# A helical minibinder against a PemK/MazF family toxin

The surface that the binder covers on this bacterial type II toxin-antitoxin system toxin, a member of the PemK/MazF family, joins a leucine- and isoleucine-rich helical region to neighbouring strands and loops, with basic residues among the nonpolar ones.

Target sequence: MPIREHPPQGSIVCVDYSTGFQKPEMVKTRLAIVLSPKMTSRPHLCTIVPLSLTAPSNPMPFNKLISIPFQLPQSWGQHERWIKGDMINAVGFHRINLLRLGKNKAGKRIYQYQALPDSLFKIVRQCALHGIGLSILTKHL

Starting binder, 69 residues: MSEEEELRLRFIDEAIVLMVEIIASGDPELREELEEIAERAPGVSGAEILRALRDIDRAYQRRQRRRRR

Computed backbone of the complex, before any changes:
Amino acid sequence: MPIREHPPQGSIVCVDYSTGFQKPEMVKTRLAIVLSPKMTSRPHLCTIVPLSLTAPSNPMPFNKLISIPFQLPQSWGQHERWIKGDMINAVGFHRINLLRLGKNKAGKRIYQYQALPDSLFKIVRQCALHGIGLSILTKHL
Amino acid sequence: MSEEEELRLRFIDEAIVLMVEIIASGDPELREELEEIAERAPGVSGAEILRALRDIDRAYQRRQRRRRR
Repeated sequence: MPIREHPPQGSIVCVDYSTGFQKPEMVKTRLAIVLSPKMTSRPHLCTIVPLSLTAPSNPMPFNKLISIPFQLPQSWGQHERWIKGDMINAVGFHRINLLRLGKNKAGKRIYQYQALPDSLFKIVRQCALHGIGLSILTKHL
Repeated sequence: MSEEEELRLRFIDEAIVLMVEIIASGDPELREELEEIAERAPGVSGAEILRALRDIDRAYQRRQRRRRR
């Protein structure tokens, strides 16, 4: 079920690239980190940094391996993933799904809303800045 | 985290958001919006955002010329 509200900055979401994307763009469903804060001037958009299980053949400053420090659904169970800052993108809410962790005792769906800790999110910001040609700003993080 | 540090990170985050959209669309109104945010950013980070915007704008224009169809 696509989101209707901006997810927490630094949280992990599932992004559906299956419609309108072609290689070498991302072309399937992937985990991504929510980079953008909620911005009222930009409704229904979320800027995300995708994650990959595949190590880059030639790692660049926009690539870093991180370990996600909170629960993921079992279908996404591998916690070590590569940040791909060069693949940062603004996507509509219709492509974004929260990660479902199960149900609580009352039968309500539980979603992963935790944000990456500041130390890891700093790495995400660094990768994003390098990926878009703003490397000079990393010293302000 | 101090309020000053939170404000600085917010300006950097908004600059990233707008720059991503400028790269994807080439929309000059988004470029103007980023310039306005950068002018309000306190201190050195604002000046560096404006410099980076000029560098990115030049690179975007070169990409436009190379991606002709």

All structures and changes in binding described here are computed, not measured. Each design is made from the running best, and its replacements are carried forward only where stated.

## Salt bridges to the target's helical region

The first design makes the replacement E48L in binder helix 3, where Glu48 forms a salt bridge with target Lys139 and a hydrogen bond with His140. If E48L is introduced, binding is predicted to stay about the same. Leucine lies against target Ile136 and Leu137, so nonpolar contact may compensate for the lost polar bonds.

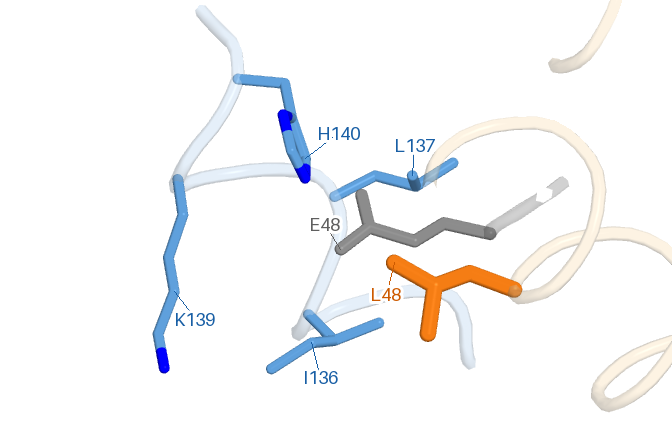
E48L, with the old side chain in gray, the new in orange, and target Ile136, Leu137, Lys139 and His140 in blue. Here and below, any dashes link polar atoms that lie close in one sampled model; the text follows the consensus of the predictions, so the two can differ.

D13E lengthens Asp13 of helix 1, which hydrogen-bonds to target Gln9, touches Pro37 and pairs with Arg125. Predicted affinity worsens. Glutamate keeps both polar partners, but it and binder Arg10 lose contact with target Pro37, suggesting that the extra methylene disturbs a close fit.

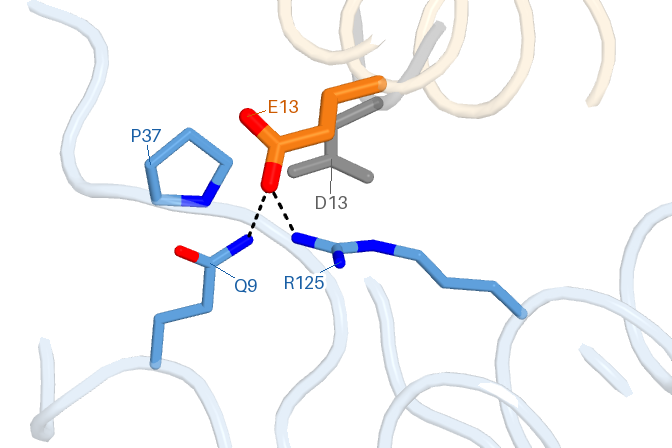
D13E beside target Gln9, Pro37 and Arg125.

D13Q places a neutral amide in the same network. Swapping it in is expected to leave a far weaker binder. The binder can no longer be placed reliably on the target, plausibly because the added length now comes without a charge to complement target Arg125.

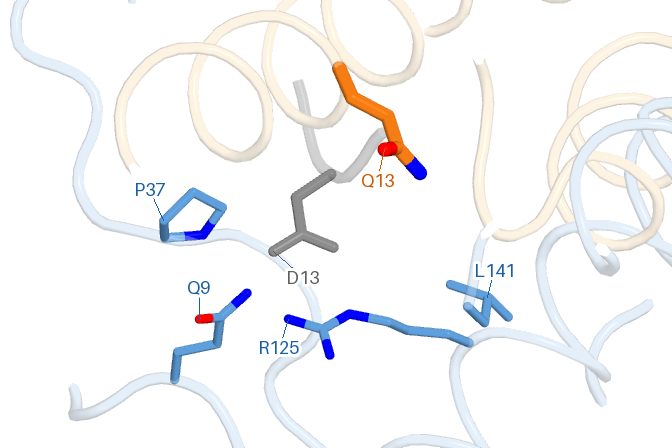
D13Q laid onto the earlier pose, near target Gln9, Pro37, Arg125 and Leu141.

## The margins of the interface

R31K alters a helix 2 arginine that has no consistent contact with the target. Against the running best, it is predicted to give a better binder, and it is carried forward. Lysine also stays clear of the target. Binder Val20 gains contact with target Ile132, but this does not readily explain the result.

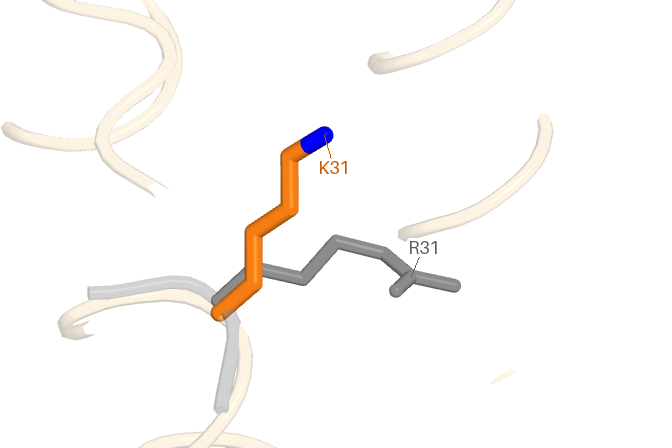
R31K, with no target residue near enough to draw.

R8F replaces a helix 1 arginine that rests on target His140 and hydrogen-bonds to its backbone. With this replacement, modelled binding stays about the same. The ring still meets His140, so the hydrogen bond appears dispensable.

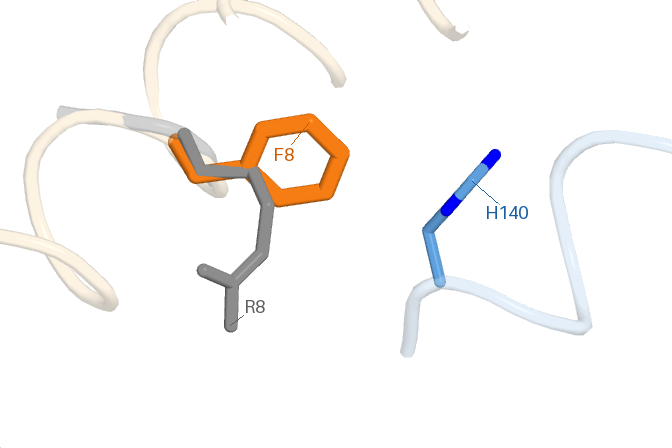
R8F beside target His140.

## Helix 1 across the strands and loops

V20I+E21D changes binder Val20, nestled against target Ile88, Asn89 and Ile132, and binder Glu21, paired with target Arg42. Computed affinity falls. The salt bridge survives, but position 20 loses Asn89, while binder Met19 and Ile23 lose target Ile132. A bulkier side chain or a shorter acid could each unsettle the helix.

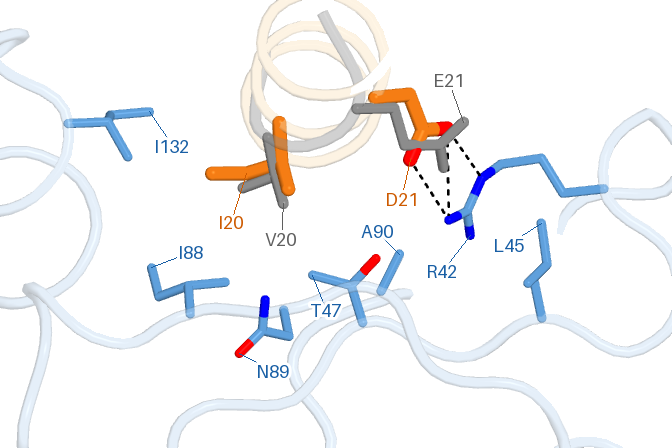
V20I+E21D among target residues including Arg42, Ile88, Asn89 and Ile132.

D13E+L18F+E21D alters the acids paired with target Arg125 and Arg42, along with a leucine that grazes Arg42. Swapping in all three leaves a far weaker binder in the prediction. The binder shifts: its Glu13 and Phe18 make no stable contact, and its Asp21 takes over the site at target Gln9, Pro37 and Arg125. That site may prefer aspartate enough to draw the helix out of register.

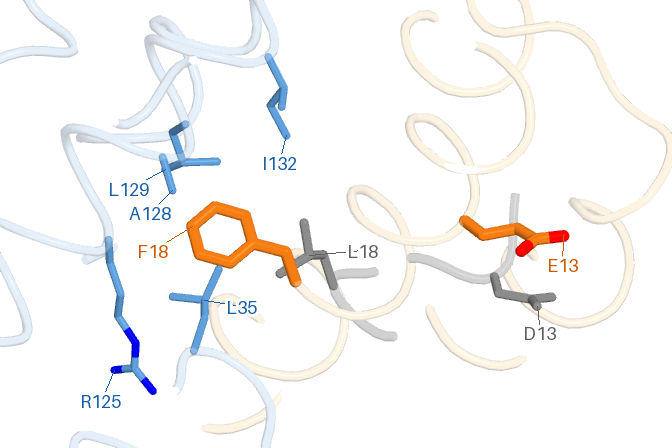
D13E and L18F, with the old binder laid onto the new pose, near target Leu35, Arg125, Leu129 and Ile132.

## Around target His140

V44Y+E48Y+R51S remodels helix 3. Binder Val44 touches target His140, binder Glu48 engages target Ile136, Lys139 and His140, and binder Arg51 has no regular partner. Against the running best, the predicted result is a poorer binder. Of the new residues only Tyr48 holds contact, with target Ile136 and His140. The missing salt bridge is unlikely to be the whole cause, since leucine is tolerated there.

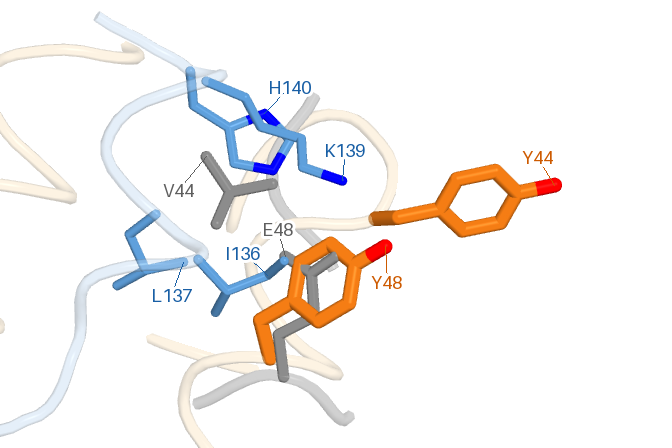
E48Y and V44Y near target Ile136, Leu137, Lys139 and His140.

R8F+I37L again replaces the arginine at target His140, now together with a helix 2 isoleucine outside the interface. If both are introduced, binding is predicted to improve, and this becomes the running best. Binder Phe8 meets target His140, while binder Val20 and Glu21 gain target Thr47 and Ala90, respectively. Because R8F alone is neutral, Leu37 seems to matter, perhaps through the binder's internal packing, as it makes no steady target contact.

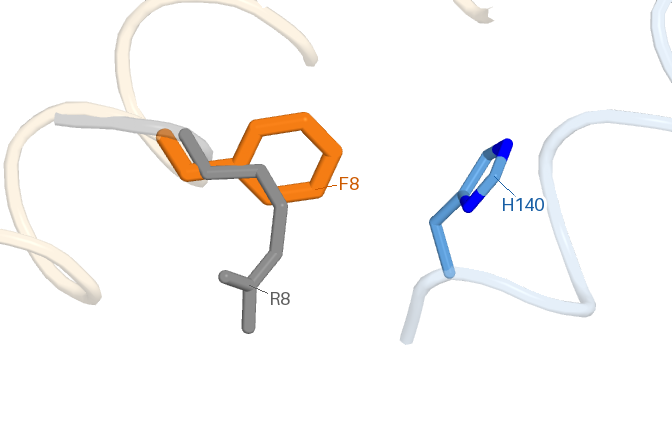
R8F, from R8F+I37L, beside target His140.

## The nonpolar face of helix 1

V20T puts a hydroxyl where valine touches target Thr47, Ile88 and Asn89. Predicted affinity is maintained. Threonine keeps all three contacts, probably because it shares valine's size and branching.

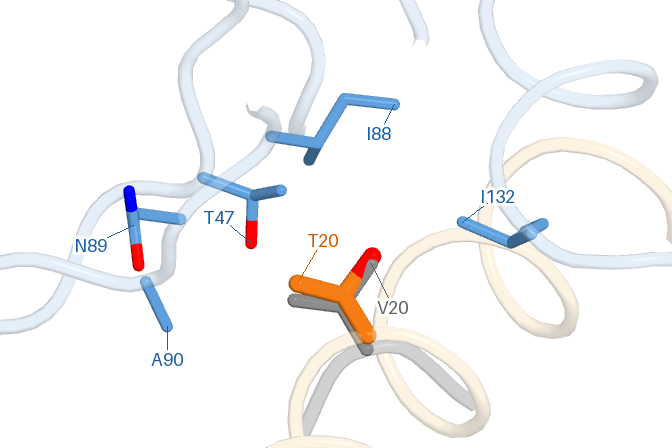
V20T among target Thr47, Ile88, Asn89, Ala90 and Ile132.

V20T+P28E additionally replaces a helix 2 proline that does not engage the target. The pair is expected to leave an equally good binder. Binder Thr20 again preserves valine's contacts, and Glu28 finds no partner, which may explain its lack of effect.

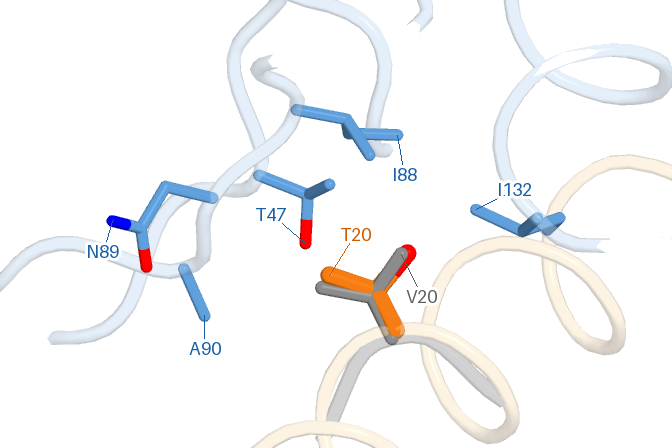
V20T, from V20T+P28E, near target Thr47, Ile88 and Asn89.

E14M+I16D+I23K changes a glutamate lying on target Met39, an isoleucine enclosed by target Leu35, Ala128, Leu129 and Ile132, and another isoleucine touching Ile132. Relative to the running best, the binder is predicted to be far poorer. No trustworthy arrangement of the complex emerges. Burying a charge at position 16 is a likely cause, although this replacement is not tested alone.

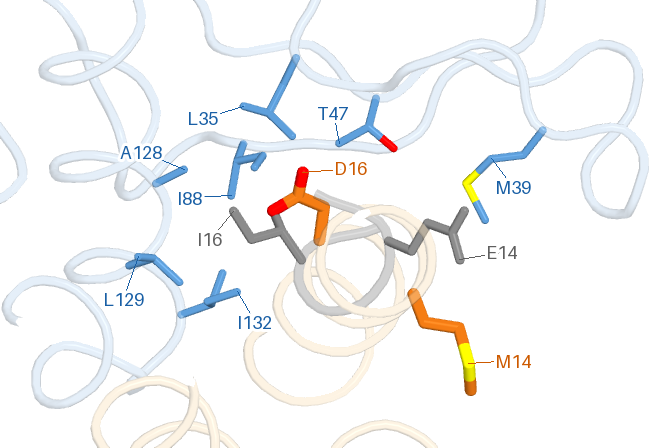
I16D and E14M laid onto the earlier pose, near target Leu35, Met39, Ala128, Leu129 and Ile132.

## Target Leu137 and its surroundings

S45H enlarges a helix 3 serine that only brushes target Leu137 and His140. If it is introduced, modelled binding weakens. The new histidine both contacts and hydrogen-bonds to target His140, so the contacts leave the loss unexplained.

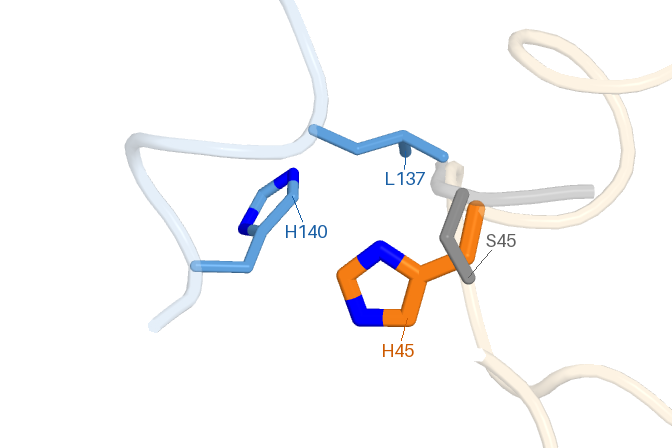
S45H beside target Leu137 and His140.

S45W+I49L+Y60F replaces that serine, an isoleucine resting on target Leu137, and a tyrosine without lasting target contact. Predicted affinity improves, and all three are carried forward. Binder Trp45 lies against target His140 and binder Leu49 against target Leu134, while Phe60 remains unengaged. On helix 1, Phe8 and Phe11 now reach target Leu137, and Phe8 also reaches target Leu141. A broader nonpolar cluster may be responsible, though no single replacement can be credited.

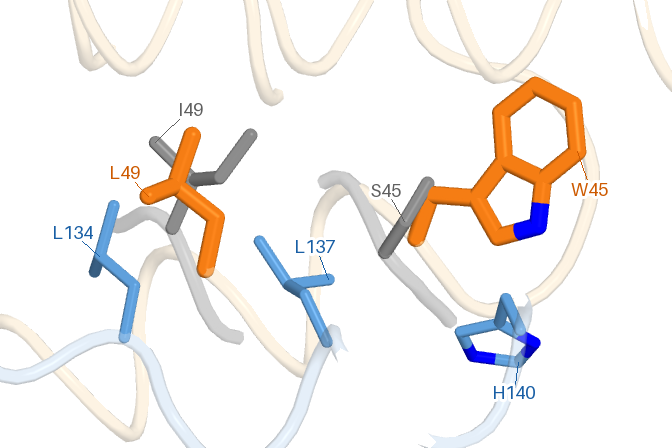
I49L and S45W near target Leu134, Leu137 and His140.

V20W+E48Y+A52I enlarges the valine at target Thr47, Ile88 and Asn89, the glutamate paired with target Lys139, and an alanine skimming target Gly133, Leu134 and Ile136. Swapping these in is expected to leave a far weaker binder. All three new side chains find contacts, including a hydrogen bond from Trp20 to the backbone of target Ile88, but binder Phe8 and Phe11 lose target Leu137. The added bulk may lever helix 1 away from that cluster.

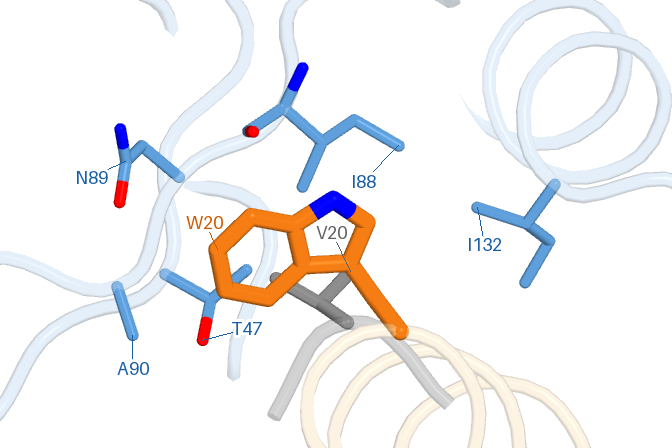
V20W among target Thr47, Ile88, Asn89, Ala90 and Ile132.

F11M removes a helix 1 ring that leans on target Leu137. Against the running best, it is predicted to leave a poorer binder. Methionine makes no persistent contact, and binder Phe8 loses target Leu137 and Leu141, suggesting that Phe11 helps hold its neighbour in place.

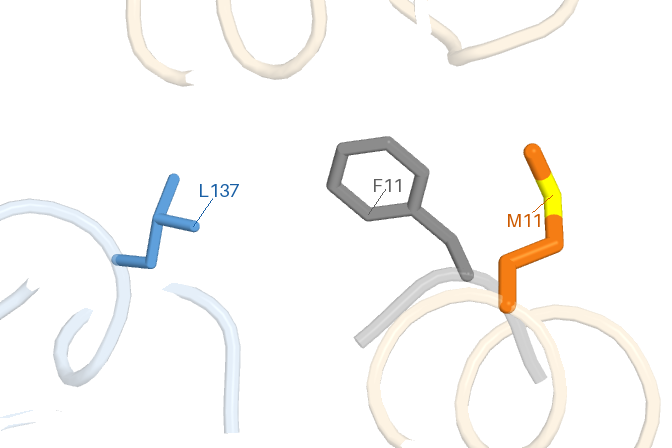
F11M beside target Leu137.

## The interface as a whole

The best design carries R8F+R31K+I37L+S45W+I49L+Y60F and is predicted to bind far better than the starting binder.

Its sequence: MSEEEELFLRFIDEAIVLMVEIIASGDPELKEELEELAERAPGVWGAELLRALRDIDRAFQRRQRRRRR

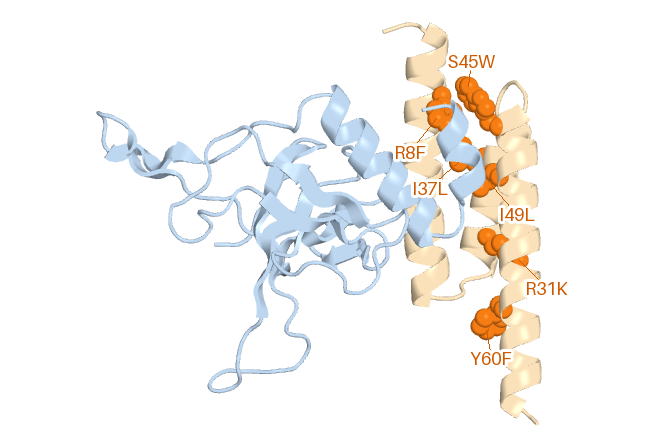
The whole complex, with the target pale blue, the binder pale orange and the side chains that differ from the start as orange spheres.

The predictions favor a nonpolar helix 1 face, built on Ile16, Val17, Met19 and Ile23, with aspartate at position 13 to meet target Gln9 and Arg125. Binder position 20 suits a small branched residue, valine or threonine, beside Glu21, which pairs with target Arg42. Around target Leu134, Leu137 and His140, they favor binder Phe8, Phe11, Trp45 and Leu49 in combination, while position 48 accepts glutamate or leucine. Binder Lys31 and Leu37 appear to help indirectly.

They disfavor lengthening or neutralizing binder Asp13, methionine at position 11 and histidine at 45. Judging from combined replacements only, they also argue against charges on the nonpolar face, extra bulk at position 20 and tyrosine at 48.